Q: The target is a non-canonical purine NTP pyrophosphatase from the Parcubacteria group.

Target sequence: MKKLVFVTQNKYKLEDARRLLPEFEIAHVDFDVPEIQSLDPKDIIAHKLSYAYEKIGKPCFVMDSSLLLACLNGMPGPFIKWWFEKTVGEEKTCAIATFFGERGITWINMLGYFDGRDTHYLEETLNGTLPETPRGTDGYHWDTIFIPHGETETFAEMGFERKQQYAPTKKLFHRLRDIAI

Starting binder sequence: MDKEEEVFEAVVKDFNIKNEKVKKQLKKIIDFFGDKMSSDELYKAASLIAYAVDDDLRSNPKTLKEIKKLMKS

Predicted complex (target, then binder):
């Protein structure tokens, strides 16, 4: 069984990686990555990957998510942990969309992979809308406030199996699998 | 002066916000959320929202540096 090293502080992403990549042994390394001056997801993932492989000295992969609110011209962007856990939260995020009269959102999910010689960068996006209030109990992070286009339920209402029909995370892991074989 | 007005005036002053449409939006949002956040939380969230909705702030690289500094505190 081929081994992959996932450098992350997010236990839910680690659980997803193990569940969605059963053909790999997913080893976990947990450390903090210094912040950079860019809001560009490509810059952020490249910095995160470079820091990770310099620190551990072997093949590894990283992920980074951004949530872009149309009503806020793409903010909070990469600052999702600060936005949801430290300040605004899910309920107020929905209320902000109501205030501005615009509920469009985009999830950009980035994956960086160092194979021991070269770096690989993968991007997947998903468009959706915010509900008026958070709904559902399954999942993690913004699952209670993300309705993928084509649906009426949040990810937290759908549950894991239906979420994977849309989720950028699954698509990225499968693309990683295709590179790392 | 109450918490909401103090935060509004501080954000406008600290970021030199001149756009009247942006100021009106910011004041309404601060008033709406004021009783749900501490002054520090409200200032930080309001600063990010101002950055998001004000084209002049987004075009100024010093503003992003200040926003990131706020997120460390």
């Amino acid at each position: 069984m081929k081994k992959l090293v996932f450098v992350t502080q997010n236990k839910y992403k680690l659980e997803d990686a193990r569940r969605l990549l059963p053909e790999f042994e997913i080893a976990h390394v947990d450390f903090d990555v210094p912040e950079i001056q860019s809001l560009d997801p490509k810059d952020i993932i490249a910095h995160k990957l470079s820091y990770a492989y310099e620190k551990i000295g072997k093949p590894c992969f990283v992920m980074d998510s951004s949530l872009l609110l149309a009503c806020l011209n793409g903010m909070p962007g990469p600052f999702i942990k600060w936005w949801f856990e430290k300040t605004v939260g899910e309920e107020k995020t929905c209320a902000i969309a109501t205030f501005f009269g615009e509920r469009g959102i985009t999830w950009i999910n980035m994956l960086g992979y160092f194979d021991g010689r070269d770096t690989h960068y993968l991007e997947e996006t998903l468009n959706g809308t915010l509900p008026e209030t958070p709904r559902g109990t399954d999942g993690y992070h913004w699952d209670t406030i993300f309705i993928p286009h084509g649906e009426t339920e949040t990810f937290a209402e759908m549950g894991f199996e239906r979420k994977q029909q849309y989720a950028p995370t699954k698509k990225l892991f499968h693309r990683l699998r295709d590179i790392a074989i | 002066m109450d918490k909401e007005e103090e935060v509004f005036e501080a954000v406008v002053k600290d970021f030199n916000i001149k756009n009247e449409k942006v100021k009106k939006q910011l004041k309404k949002i601060i008033d709406f959320f004021g009783d749900k956040m501490s002054s520090d939380e409200l200032y930080k969230a309001a600063s990010l929202i101002a950055y998001a909705v004000d084209d002049d702030l987004r075009s100024n690289p010093k503003t992003l540096k200040e926003i990131k500094k706020l997120m460390k505190s």

A: All structures and binding effects here are computed predictions, not laboratory measurements.

Q: Binder Arg58 grazes target Asn73. Claim: changing Arg58 to Tyr makes a better binder. Agree or disagree?

A: Disagree; it is predicted to bind worse, with no reliable pose. So slight an original contact doesn't explain the loss.

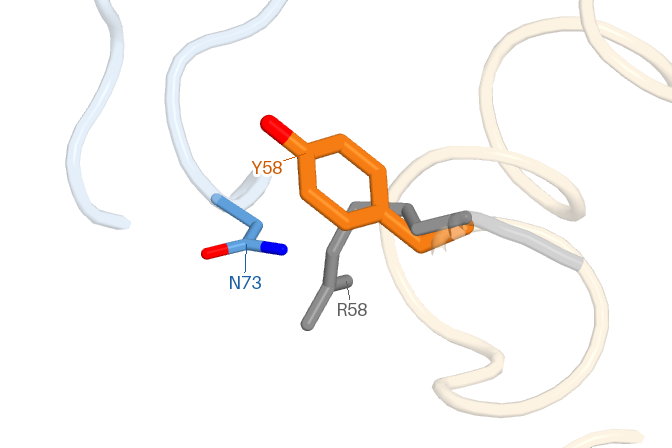
Arg58 to Tyr near target Asn73, with the old side chain gray, the new one orange and target residues blue. Throughout, dashed lines are the polar contacts of just the one model drawn; the discussion ignores those that don't recur across predictions.

Q: Binder Leu48 lies against target Met75, Pro76, Phe79, Trp82 and Trp83; Tyr51 against target Leu39 and Met75; and Ala52 against target Leu72 and Met75, with a backbone hydrogen bond to Asn73. What comes of Leu48 to Phe, Tyr51 to Arg and Ala52 to Leu together?

A: A predicted reduction in binding, with the pose uncertain. No single substitution can be blamed yet.

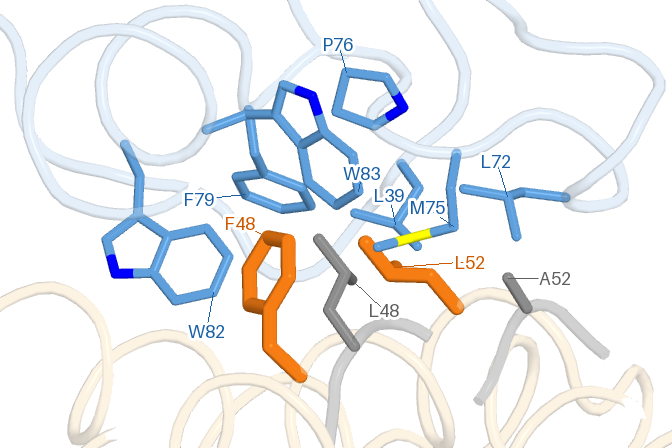
Leu48 to Phe and Ala52 to Leu, with target Leu72, Met75, Phe79 and Trp83.

Q: Does Ala52 to Leu alone, beside target Leu72 and Met75, leave binding intact?

A: No, it impairs predicted binding and leaves no dependable pose. With the backbone close enough to bond to target Asn73, leucine probably lacks room.

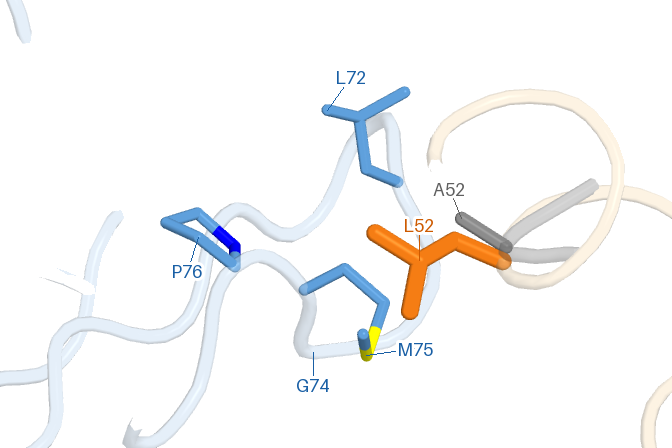
Ala52 to Leu overlaid on the earlier pose, with target Leu72 and Met75.

Q: Binder Lys44 touches target Trp82, and Tyr51 touches target Leu39 and Met75. Binder Lys68 meets target Gln37 and Phe79 and hydrogen-bonds to the Ile36 backbone. Do Lys44 to Glu, Tyr51 to Thr and Lys68 to Arg cost anything?

A: Yes, predicted binding drops. Without a trustworthy pose, the cause is unclear, and the starting sequence remains the working design.

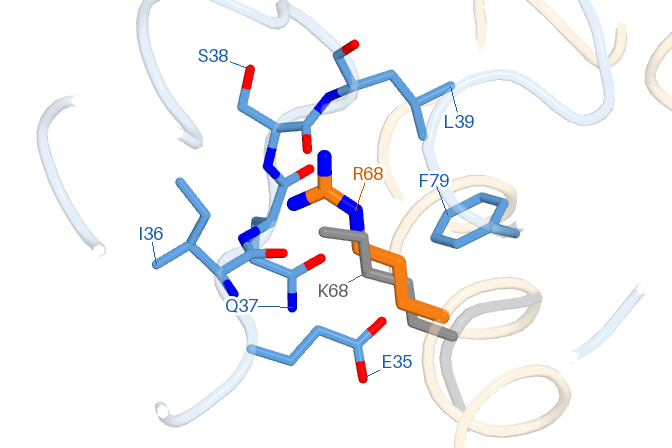
Lys68 to Arg overlaid on the earlier pose, with target Ile36, Gln37 and Phe79.

Q: Is Lys68 to Leu alone, at that spot by target Ile36, Gln37 and Phe79, predicted to strengthen or weaken binding?

A: To strengthen it, and this becomes the working design. Leucine gives up the hydrogen bond but still meets target Gln37 and Phe79. A nonpolar side chain likely suits the aromatic ring better than a charged one.

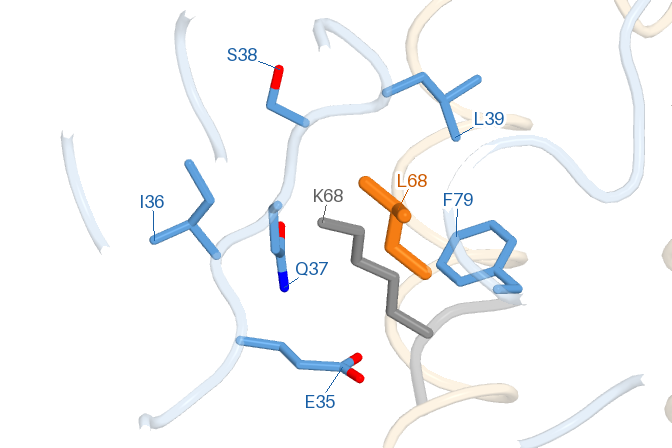
Lys68 to Leu, with target Ile36, Gln37 and Phe79.

Q: Binder Leu48 now contacts target Met75, Trp82 and Trp83, Leu64 contacts target Leu39, and Lys72 brushes target Glu35. Should I expect a boost from Leu48 to Lys, Leu64 to Phe and Lys72 to Arg?

A: No, expect a steep decline, with no reliable pose. Burying a charge at binder position 48 is a plausible cause, though the substitutions aren't separated.

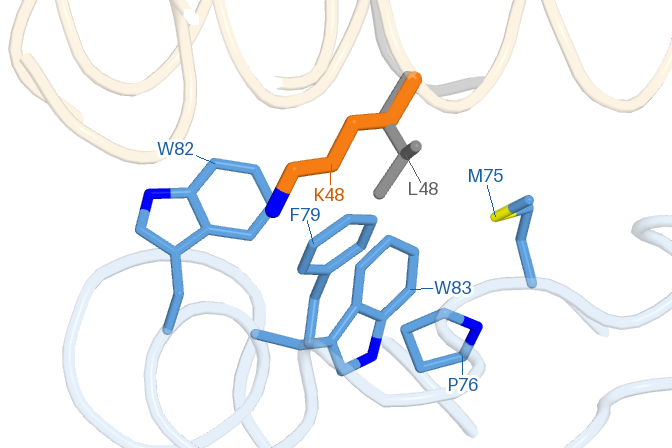
Leu48 to Lys overlaid on the earlier pose, with target Met75, Trp82 and Trp83.

Q: Binder Leu68 rests on target Gln37 and Phe79. Claim: Leu68 to Glu improves on the working design. Agree or disagree?

A: Disagree; modelled binding is worse. Glutamate keeps target Gln37 but loses Phe79, again suggesting that this position prefers a nonpolar group.

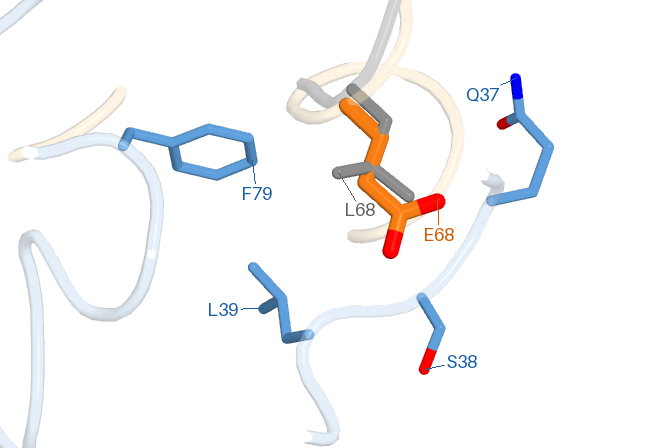
Leu68 to Glu, with target Gln37 and Phe79.

Q: Binder Ala52 still sits against target Leu72, Asn73 and Met75. What is the outcome of Ala52 to Leu with Leu68 in place?

A: A large predicted reduction, again without a credible pose. The gain at binder position 68 apparently cannot offset the crowding here.

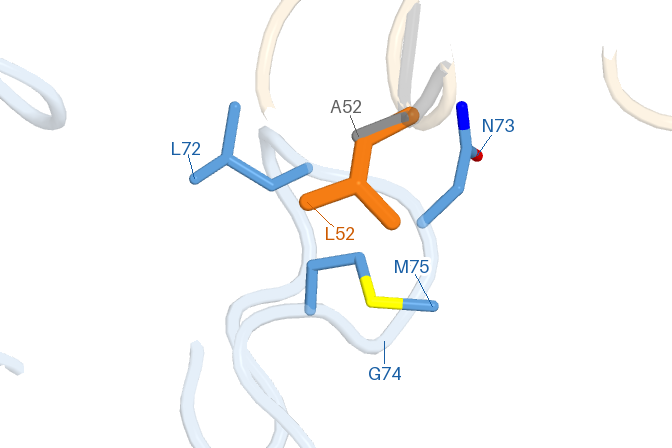
Ala52 to Leu overlaid on the earlier pose, with target Leu72, Asn73 and Met75.

Q: Does Ala52 to Lys, against those same target residues, leave binding intact?

A: No, predicted binding suffers. Lysine touches target Gly74 and Met75 and bonds to the Gly74 backbone, but the Leu72 contact and Asn73 bond go. Contacts shift elsewhere too, suggesting that the binder moves to accommodate the longer side chain.

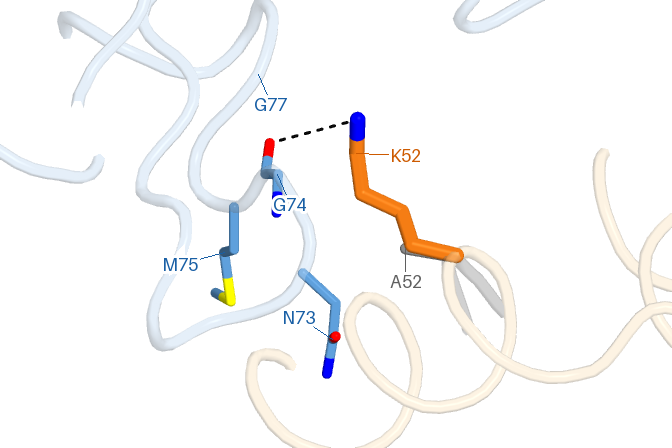
Ala52 to Lys, with the old binder overlaid on the new pose beside target Asn73, Gly74 and Met75.

Q: Binder Phe32 leans on target Ala95. Does Phe32 to Met cost any binding?

A: No, it brings a large predicted gain and joins the working design. Methionine only skims target Phe99, and binder Met37 loses target Val88, so the contacts don't explain it. Perhaps a flexible chain lets the helix settle better than a rigid ring does.

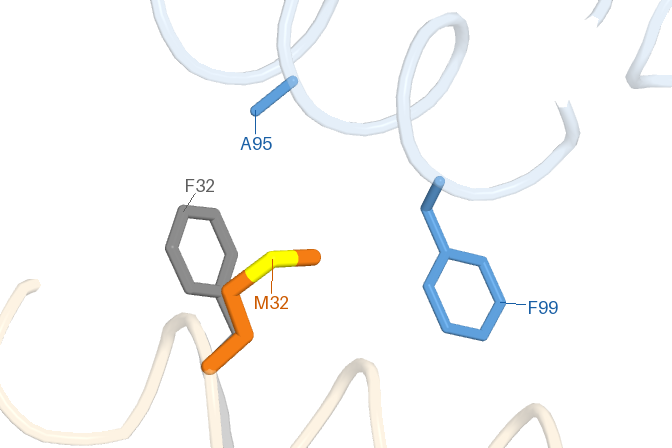
Phe32 to Met, with target Ala95 and Phe99.

Q: Binder Gln25 and Ile29 both touch target Phe99 and Phe100, while Leu48 meets target Met75, Pro76, Trp82 and Trp83. Do Gln25 to Asn, Ile29 to Leu and Leu48 to Phe strengthen or weaken binding?

A: They are predicted to strengthen it, and all three are carried forward. Binder Asn25 and Leu29 keep the same partners, while Phe48 also reaches target Phe79. A ring may fill this aromatic patch better, but the credit belongs to the group. The earlier loss involving Phe48 could reflect the accompanying Leu52.

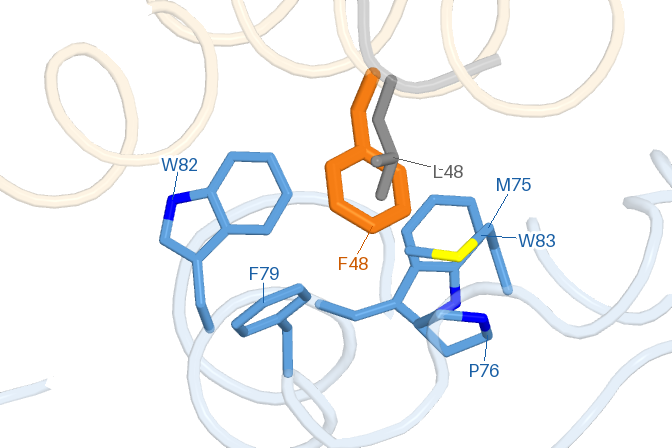
Leu48 to Phe, with target Met75, Pro76, Phe79, Trp82 and Trp83.

Q: Binder Tyr51 touches target Met75, the Pro61 backbone hydrogen-bonds to target Gln37, and Met71 contacts target Phe79 and Trp82. Should I expect Tyr51 to Met, Pro61 to Ala and Met71 to Phe to boost binding?

A: No, expect a decline. Binder Met51 keeps its partner, but Ala61 makes no lasting contact, and both Phe71 and Phe48 lose target Phe79. Disturbed packing around that ring or the missing hydrogen bond could be responsible.

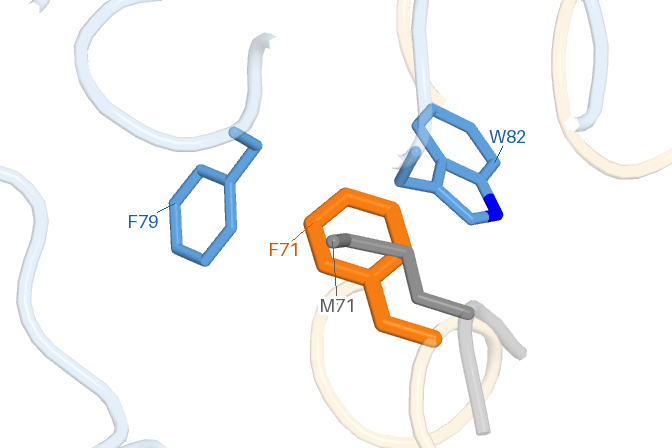
Met71 to Phe, with target Phe79 and Trp82.

Q: Claim: Tyr51 to Ala, trimming the binder ring that touches target Met75, makes a better binder. Agree or disagree?

A: Disagree; predicted binding is about equal, and Tyr51 stays. Alanine has no steady target contact, so the ring seems to contribute little.

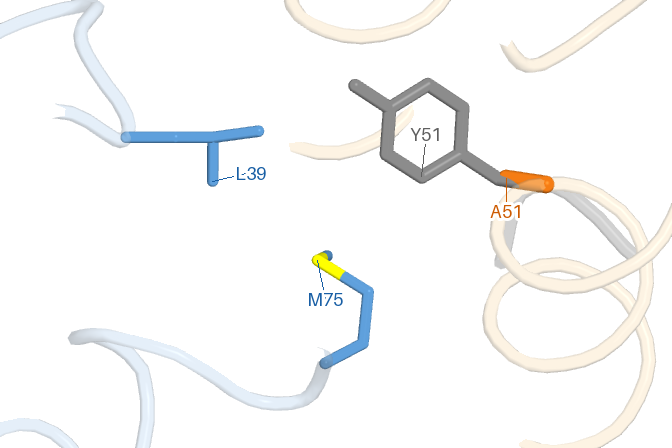
Tyr51 to Ala, with target Leu39 and Met75.

Q: Binder Lys36 lies alongside target Lys92. What is the outcome of Lys36 to Tyr?

A: No meaningful predicted shift, so Lys36 remains. Tyrosine only grazes target Lys92, suggesting that this contact matters little.

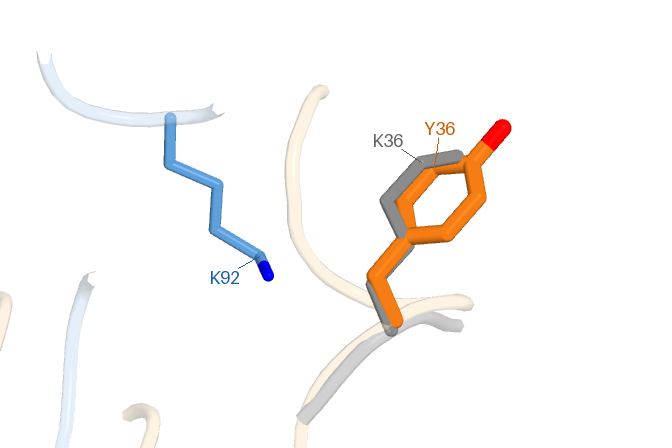
Lys36 to Tyr, with target Lys92.

Q: Binder Arg58 now hydrogen-bonds to the backbone of target Asn73 and touches Met75. Does Arg58 to Lys leave binding intact?

A: Yes, it is essentially untouched in the prediction, and Arg58 stays. Lysine loses target Met75 but keeps the bond. A long, positively charged donor may be what matters, which would also fit the loss with tyrosine.

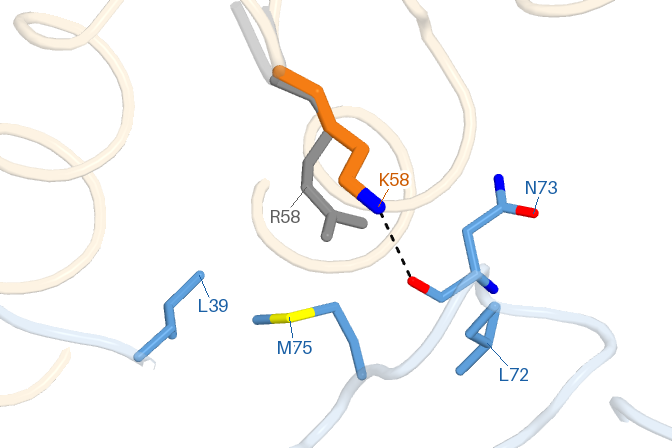
Arg58 to Lys, with target Asn73 and Met75.

Q: Binder Met71 sits against target Phe79 and Trp82. Does Met71 to Ile cost anything?

A: No, modelled binding holds, though the substitution isn't adopted. Isoleucine touches both rings, so a similarly sized nonpolar side chain seems sufficient.

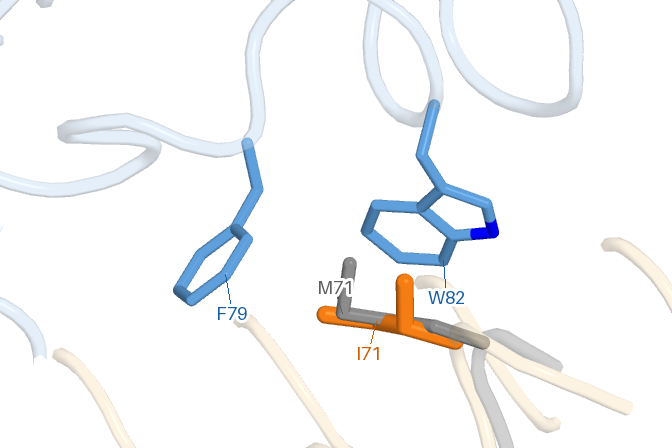
Met71 to Ile, with target Phe79 and Trp82.

Q: Binder Ile49 contacts target Trp83, Ala52 meets target Leu72, Asn73 and Met75, and Lys65 touches target Gln37. Do Ile49 to Thr, Ala52 to Thr and Lys65 to Glu strengthen or weaken binding?

A: They are predicted to weaken it greatly. Binder Thr49 leaves target Trp83 and just brushes Leu72 and Met75, while Glu65 has no stable partner. Binder Thr52 keeps target Asn73 and Met75 and bonds to the Leu72 backbone. Lost nonpolar packing or crowding may outweigh that new bond, but neither is isolated.

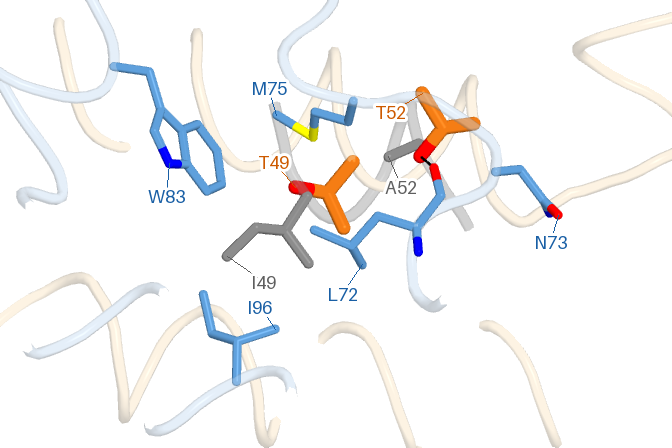
Ala52 to Thr and Ile49 to Thr, with target Leu72, Asn73, Met75 and Trp83.

Q: Which design comes out best?

A: The one carrying Gln25 to Asn, Ile29 to Leu, Phe32 to Met, Leu48 to Phe and Lys68 to Leu. It is predicted to bind far better than the start, with a confidently modelled interface.

Final sequence: MDKEEEVFEAVVKDFNIKNEKVKKNLKKLIDMFGDKMSSDELYKAASFIAYAVDDDLRSNPKTLKEILKLMKS

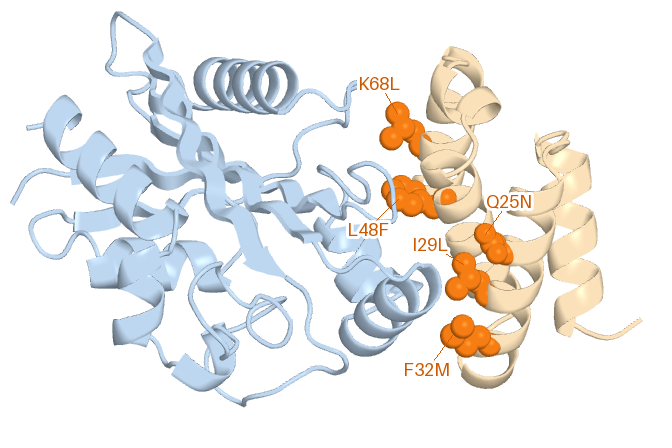
The final complex, with the target pale blue, the binder pale orange and the changed side chains as orange spheres.

Q: What does this target want from a binder?

A: The predictions favor nonpolar coverage of two patches. Around target Met75, Phe79, Trp82 and Trp83, that means binder Phe48 and Ile49, leucine at 68, and methionine or isoleucine at 71. Along target Ala95, Ile96, Phe99 and Phe100, binder Leu29 and Phe33 supply packing, with methionine preferred to phenylalanine at 32.

They also favor a small alanine at binder position 52, close to the target's Leu72 to Met75 loop, and arginine or lysine at 58 to reach the backbone of target Asn73. Binder positions 36 and 51 appear more tolerant. The predictions argue against bulk at 52, tyrosine at 58 and charge at 68, and, less certainly, against charge at 48 or a polar side chain at 49.